# Tuning a minibinder against an archaeal acylphosphatase-like protein

Our target was an acylphosphatase-like domain-containing protein from Archaea: MRKAVKIQITGPIQPLFFKRFIKDKADKLNIRGFIREIPTATTDKKIEIFIEGDEPDVNAMAEICKIGPSQSNMRKIEEKTETFQNFRDFKILNN

The starting binder had 87 residues: SLSLKELKKKAESGEDEDNVSDEEYAAASSLRSILQKLIASGGKDAKELRKEFDSKLKAYRKKFKGSPAFKARADNLTEDFEAALAQ

Predicted complex (target, then binder):
Amino acid sequence: MRKAVKIQITGPIQPLFFKRFIKDKADKLNIRGFIREIPTATTDKKIEIFIEGDEPDVNAMAEICKIGPSQSNMRKIEEKTETFQNFRDFKILNN
Amino acid sequence: SLSLKELKKKAESGEDEDNVSDEEYAAASSLRSILQKLIASGGKDAKELRKEFDSKLKAYRKKFKGSPAFKARADNLTEDFEAALAQ
Repeated sequence: MRKAVKIQITGPIQPLFFKRFIKDKADKLNIRGFIREIPTATTDKKIEIFIEGDEPDVNAMAEICKIGPSQSNMRKIEEKTETFQNFRDFKILNN
Repeated sequence: SLSLKELKKKAESGEDEDNVSDEEYAAASSLRSILQKLIASGGKDAKELRKEFDSKLKAYRKKFKGSPAFKARADNLTEDFEAALAQ
């Protein structure tokens, strides 16, 4: 069963290291999609993640995203089911 | 905002776009390592860790002068370092 989700995370995170952590995990789990930083007017950072693949793998990857590398203090997490897009790999995008 | 279709097209056209070079990433990681030591120690050795952090930060800001991406990452790390000191 294929699944696609979009996750948006807001909080006091370190975007460079967060994005590289997620990229590494997505590649190891053969998850496709993207991660990008969305500009904000506040000191909090906003990260958008799209993941797609086999449902069990997407479920595992989604949990990794919502926990983050270590003790990530996320203030807001939004998750939404999306239509499968058929990305070729997982990419870090510049906004 | 960009649609998923537009973001897919952007993803297919290039390499990962985190805006720092490998050398800049390594430098930022070195600063983060000092921050992680401060957090793990609960503030023990804070004076020595601050000295090390400030010394490397000064050197890296000079080395990567003219890189807005590195400056942004260094500023973020500095904010977190000051927050950790103020516990």

The site on the target included a helical patch around Leu16, Phe17 and Arg20, a strand surface carrying Phe34, Arg36 and Phe50, and the C-terminal stretch ending at Asn95. The binder's first helix and following loop lay along the strands and that tail, while its second and fourth helices met the helical patch.

All structures and binding effects here were computed, not measured. Each candidate was compared with the parent sequence, meaning the best design up to that point.

## L57A

Binder Leu57, in the third helix, made no lasting contact with the target. My guess from the prediction was that L57A weakened binding. The candidate could not be placed reliably, perhaps because leucine had supported the binder's own fold.

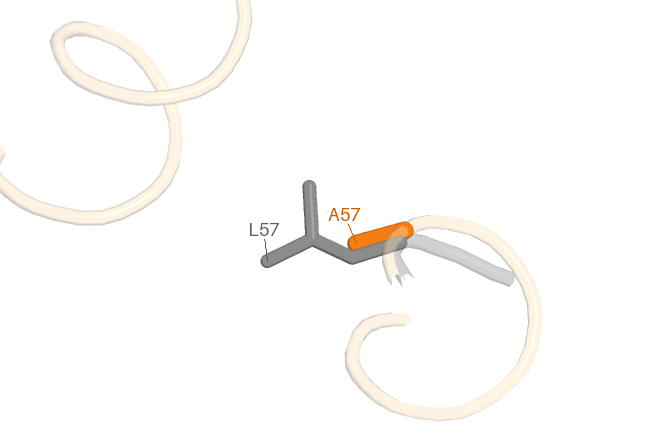
L57A overlaid on the parent pose, with no target residue near enough to draw; close-ups show old side chains gray, new ones orange and target residues blue. Throughout, dashed lines are the polar contacts of just the one model drawn; the text goes by what most predictions agree on, which may be fewer bonds.

## A11L

Ala11, in the binder's first helix, rested against target Phe87 and Lys91. According to the structural model, A11L decreased binding. No dependable arrangement emerged, though I suspect leucine was too bulky for that space.

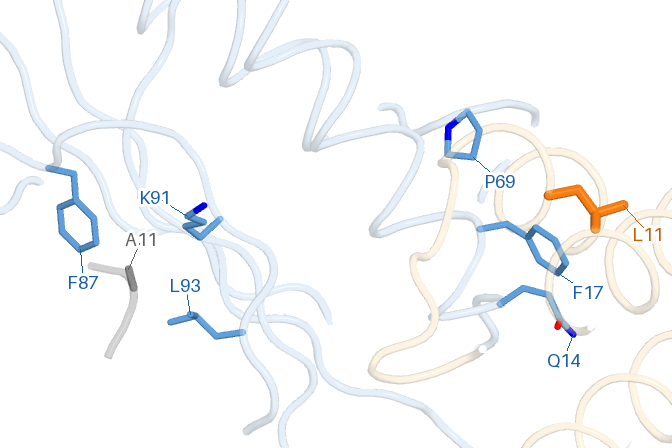
A11L overlaid on the parent pose, near target Phe87, Lys91 and Leu93.

## N76Q

Asn76, in the binder's fourth helix, only grazed target Gln14, Pro15 and Lys45. The N76Q variant was expected to bind less tightly than the parent sequence. Its placement was uncertain, and those faint contacts did not explain why one extra methylene mattered.

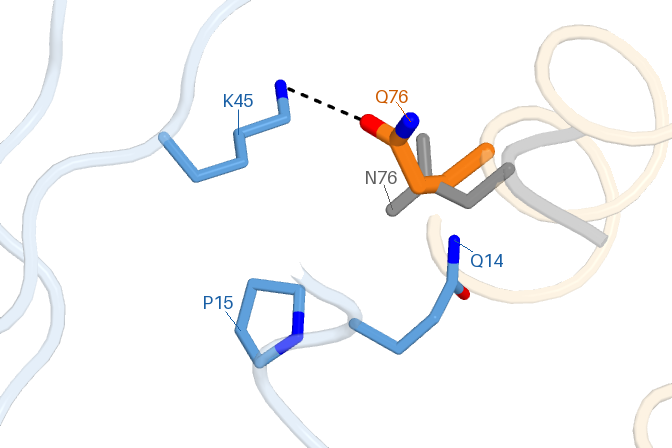
N76Q beside target Gln14, Pro15 and Lys45.

## L7A+D16N+A28P

Binder Leu7 lay against target Phe34, Arg36 and Leu93. In the binder's loop, Asp16 formed a salt bridge with target Lys23 and hydrogen-bonded to the Ile92 backbone, while second-helix Ala28 brushed target Leu16 and Phe17.

L7A+D16N+A28P was predicted to be unfavorable for binding and gave no trustworthy complex. Lost hydrophobic surface, lost charge or proline within a helix could each have contributed.

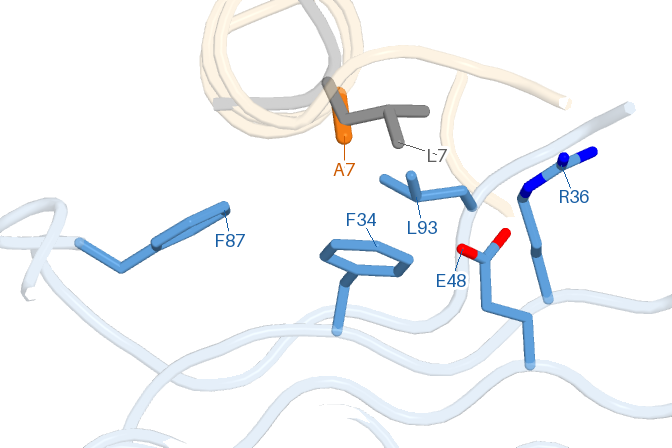
L7A among target Phe34, Arg36 and Leu93.

## D80Q

Fourth-helix Asp80 of the binder hydrogen-bonded to target Gln14. The D80Q change decreased the binder's computed affinity. Glutamine can also hydrogen-bond, so its extra length may have been the difficulty, but the geometry was too uncertain to tell.

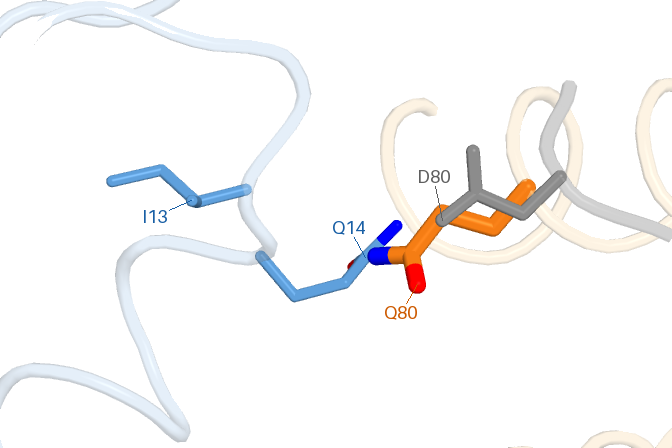
D80Q overlaid on the parent pose, beside target Ile13 and Gln14.

## D22L

Asp22, in the binder's second helix, just reached target Arg20. My reading of the prediction was that D22L weakened binding. The model settled on no clear placement; plausibly, a carboxylate suited the nearby arginine better than a hydrocarbon did.

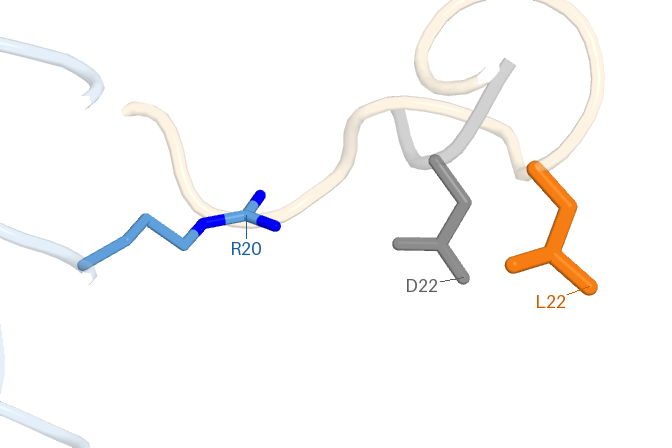
D22L overlaid on the parent pose, beside target Arg20.

## Y25E

Binder Tyr25, in the same helix, lay across target Leu16, Phe17 and Arg20. In the structural model, Y25E decreased binding. No convincing complex formed, suggesting that possible attraction to arginine could not replace the ring's broad packing surface.

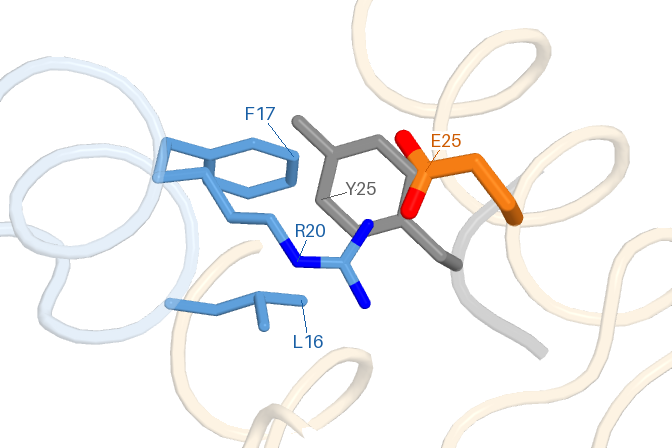
Y25E overlaid on the parent pose, with target Leu16, Phe17 and Arg20.

## K71Q+D80S

In the binder's fourth helix, Lys71 had no consistent target partner, while Asp80 bonded to target Gln14. The K71Q+D80S candidate was expected to hold the target less tightly than the parent sequence. Its orientation was unresolved, and neither replacement could be blamed alone.

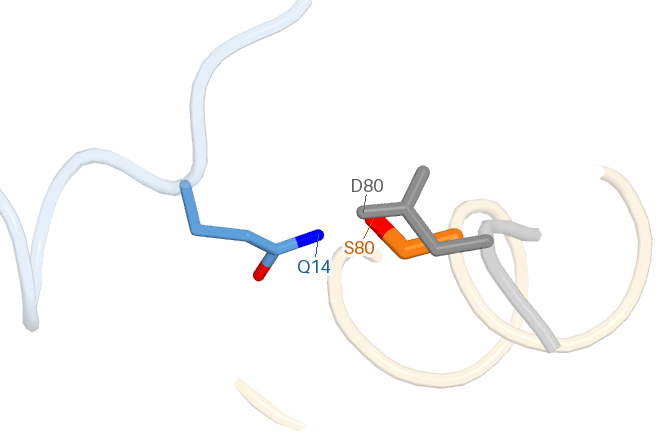
D80S overlaid on the parent pose, beside target Gln14.

## K8F

Lys8, in the binder's first helix, leaned on target Gln85 and Phe87 and hydrogen-bonded to the Gln85 backbone. K8F was computed to be unfavorable for binding, so the starting design remained the parent sequence. There was no reliable structure to inspect, but a phenyl ring cannot donate that hydrogen bond.

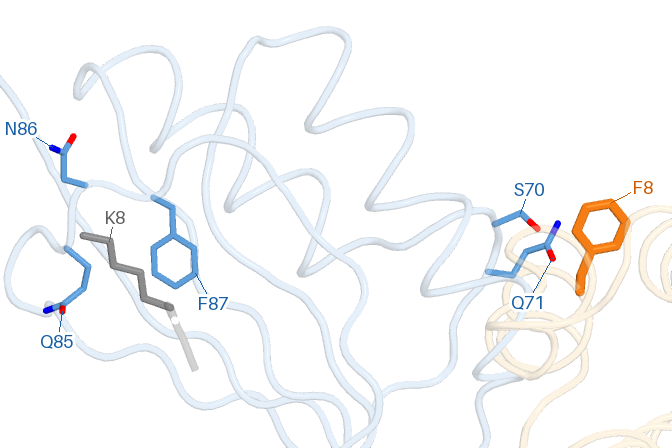
K8F overlaid on the parent pose, near target Gln85, Asn86 and Phe87.

## R32N+D80S

Arg32, in the binder's second helix, touched target Phe17, and binder Asp80 bonded to target Gln14. Together, R32N+D80S increased the binder's predicted affinity, and both were carried forward.

Both new residues kept those contacts, and binder Asn76 gained a hydrogen bond to target Gln14. Smaller, neutral side chains may have fitted this patch better. Since D80S had fared differently alongside K71Q, its own contribution stayed unclear.

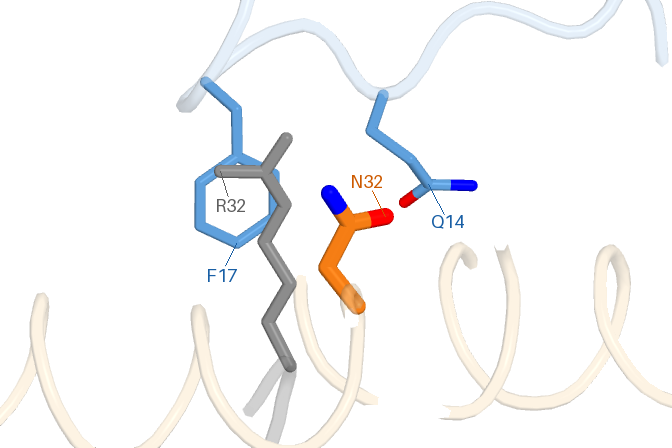
R32N beside target Gln14 and Phe17.

## K10R+E17G+R73A

In this parent sequence, first-helix Lys10 bonded to the backbone of target Asn94. Binder loop residue Glu17 hydrogen-bonded to target Ile92 and Asn94 and touched Leu93, while fourth-helix Arg73 rested on target Leu16. My guess, following the model, was that K10R+E17G+R73A strengthened binding, and all three were kept.

Arg10 reached the backbones of target Asn94 and Asn95, despite lying near the like charge of target Arg36. Gly17 retained only the backbone pairing with Ile92, and Ala73 still touched Leu16. Binder Glu79 gained a salt bridge to target Lys45, while binder Asp16 lost some packing. No single replacement could take the credit.

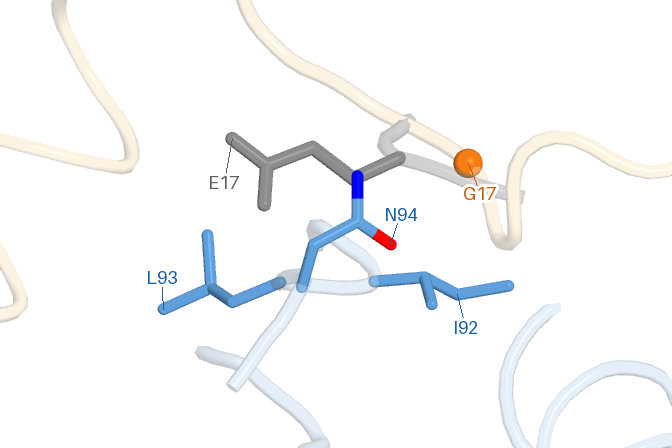
E17G alongside target Ile92, Leu93 and Asn94.

## R10H+A73F

Binder Arg10 held the backbone of the target's tail, and binder Ala73 sat against target Leu16. According to the structural model, R10H+A73F greatly decreased binding.

His10 touched target Leu93 but lacked the tail bonds, and Phe73 met target Gln14 and Phe17 instead. Binder Tyr25 lost target Leu16, and binder Asp18 lost a salt bridge to target Arg20. Either the shorter reach at position 10 or the bulk at 73 might have unsettled the interface.

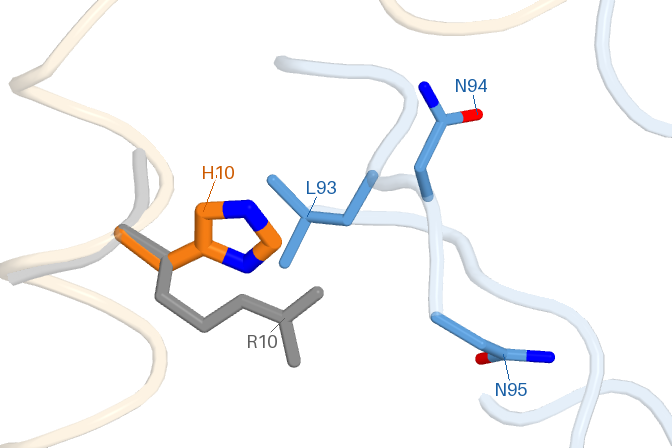
R10H near target Leu93, Asn94 and Asn95.

## L2E+Y25Q+A28M

Leu2, in the binder's opening loop, skimmed target Arg36. Binder Tyr25 covered target Leu16, Phe17 and Arg20, with binder Ala28 also against Phe17. The L2E+Y25Q+A28M variant was expected to bind less tightly than the parent sequence.

Glu2 formed a salt bridge with Arg36 and Met28 kept Phe17, but Gln25 touched only Arg20. Salt bridges to target Arg20 and Lys45 disappeared. Losing the ring was a plausible cause, consistent with Y25E, though not isolated here.

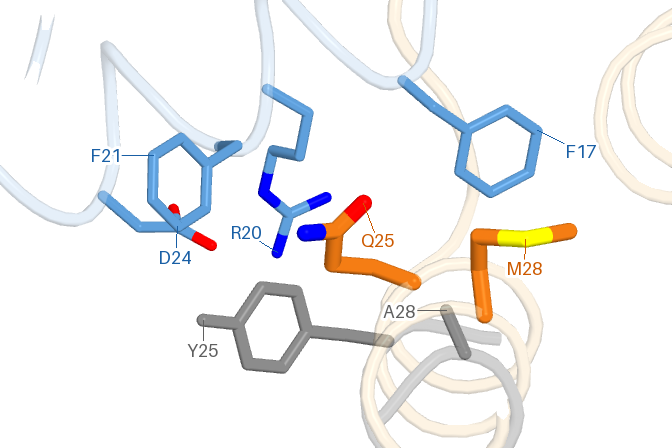
Y25Q+A28M with the old binder overlaid on the new pose, near target Phe17, Arg20, Phe21 and Asp24.

## L2P

Binder Leu2 still made only glancing contact with target Arg36. L2P was predicted to be favorable for binding and entered the parent sequence.

Pro2 settled against Arg36, and binder Glu15 gained packing with target Leu93 and hydrogen bonds to target Asn94. Proline may have steadied the entrance to the first helix.

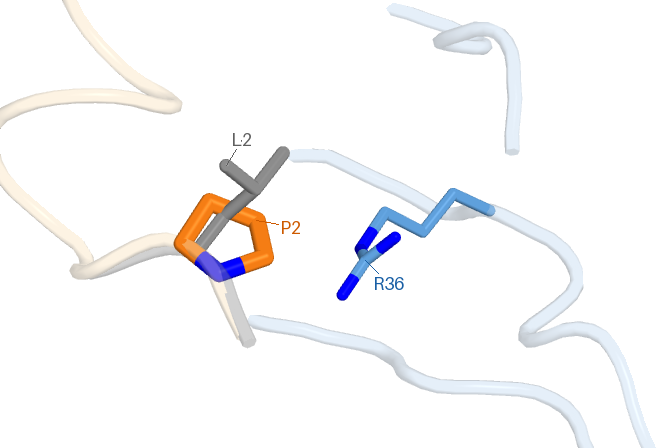
L2P beside target Arg36.

## N76D

Binder Asn76 now hydrogen-bonded to target Lys45 and, through its own backbone, to target Gln14. The N76D change sharply decreased the binder's modelled affinity.

Asp76 still engaged Gln14 but not Lys45, despite their opposite charges, and binder Glu15 lost its recently gained contacts. Perhaps a carboxylate was costly to shield from water here; the contacts did not fully explain so large a drop.

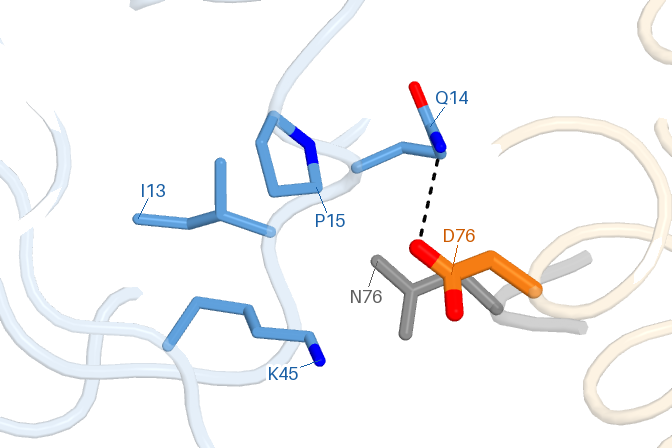
N76D among target Ile13, Gln14, Pro15 and Lys45.

## A72K

Ala72, in the binder's fourth helix, had no regular contact with the target. I took the prediction to mean that A72K strengthened binding, and it was retained.

Lys72 reached target Glu37 to form a salt bridge, which probably outweighed the lost contact between binder Ala73 and target Leu16.

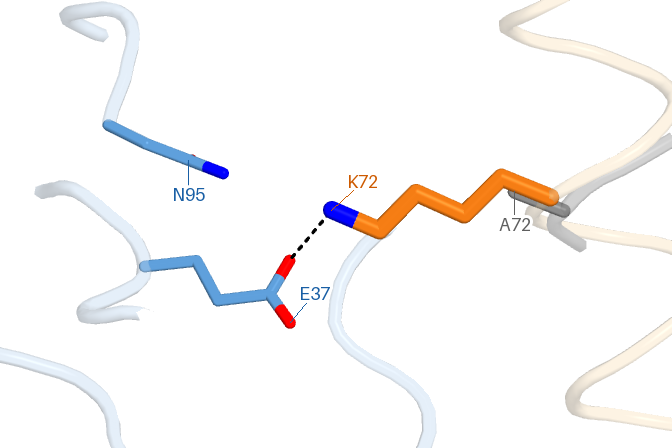
A72K with target Glu37 and Asn95.

## L4T+D18V+L77S

Leu4, in the binder's first helix, nestled among target Phe34, Phe50, Glu82 and Gln85. Binder loop residue Asp18 paired with target Arg20 and touched Ile92, while fourth-helix Leu77 lay on target Gln14 and Phe17. According to the structural model, L4T+D18V+L77S greatly decreased binding.

Thr4 hydrogen-bonded to target Lys6 but lost Phe34 and Glu82. Val18 traded the salt bridge for contact with target Leu16, and Ser77 scarcely reached Gln14. New contacts elsewhere apparently could not repay the combined loss of packing and charge pairing.

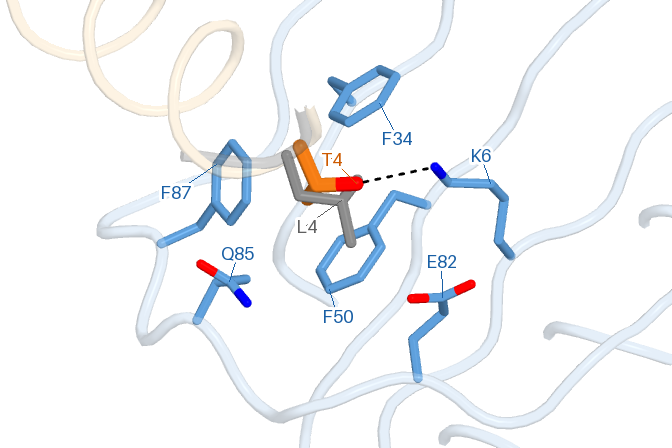
L4T among target Lys6, Phe34, Phe50, Glu82 and Gln85.

## What this target wanted

The best design carried L2P+K10R+E17G+R32N+A72K+R73A+D80S. It had a confidently modelled interface and was predicted to bind far better than the start.

Its sequence was: SPSLKELKKRAESGEDGDNVSDEEYAAASSLNSILQKLIASGGKDAKELRKEFDSKLKAYRKKFKGSPAFKKAADNLTESFEAALAQ

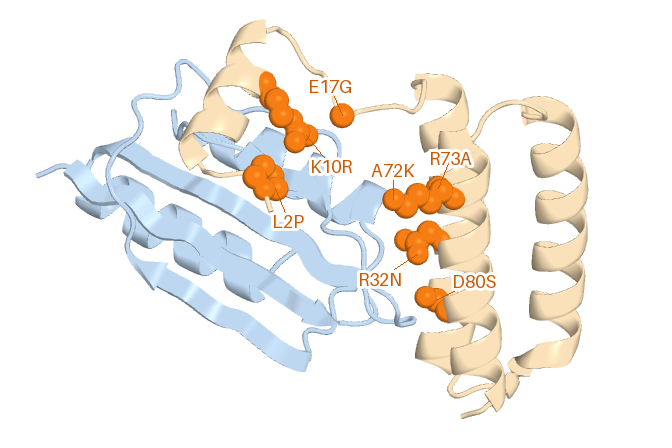
The final complex, with the target pale blue, the binder pale orange and side chains that differ from the start as orange spheres.

The predictions favored hydrophobic cover on two patches: binder Leu4 and Leu7 around target Phe34, and binder Tyr25 and Leu77 around target Phe17. Along the target's tail, they favored a small residue at binder position 11 and long hydrogen-bond donors at 8 and 10. Complementary charges completed the interface, with binder Glu12 facing target Arg88, Asp18 and Asp22 facing Arg20, Lys72 facing Glu37, and Glu79 facing Lys45.

In the binder, they also preferred proline at 2, asparagine at 76 and, as a pair, Asn32 and Ser80. They disfavored trimming Leu57, even though it lay away from the target, and candidates that swapped hydrophobic anchors for small or polar residues, although among those anchors only Tyr25 was tested alone.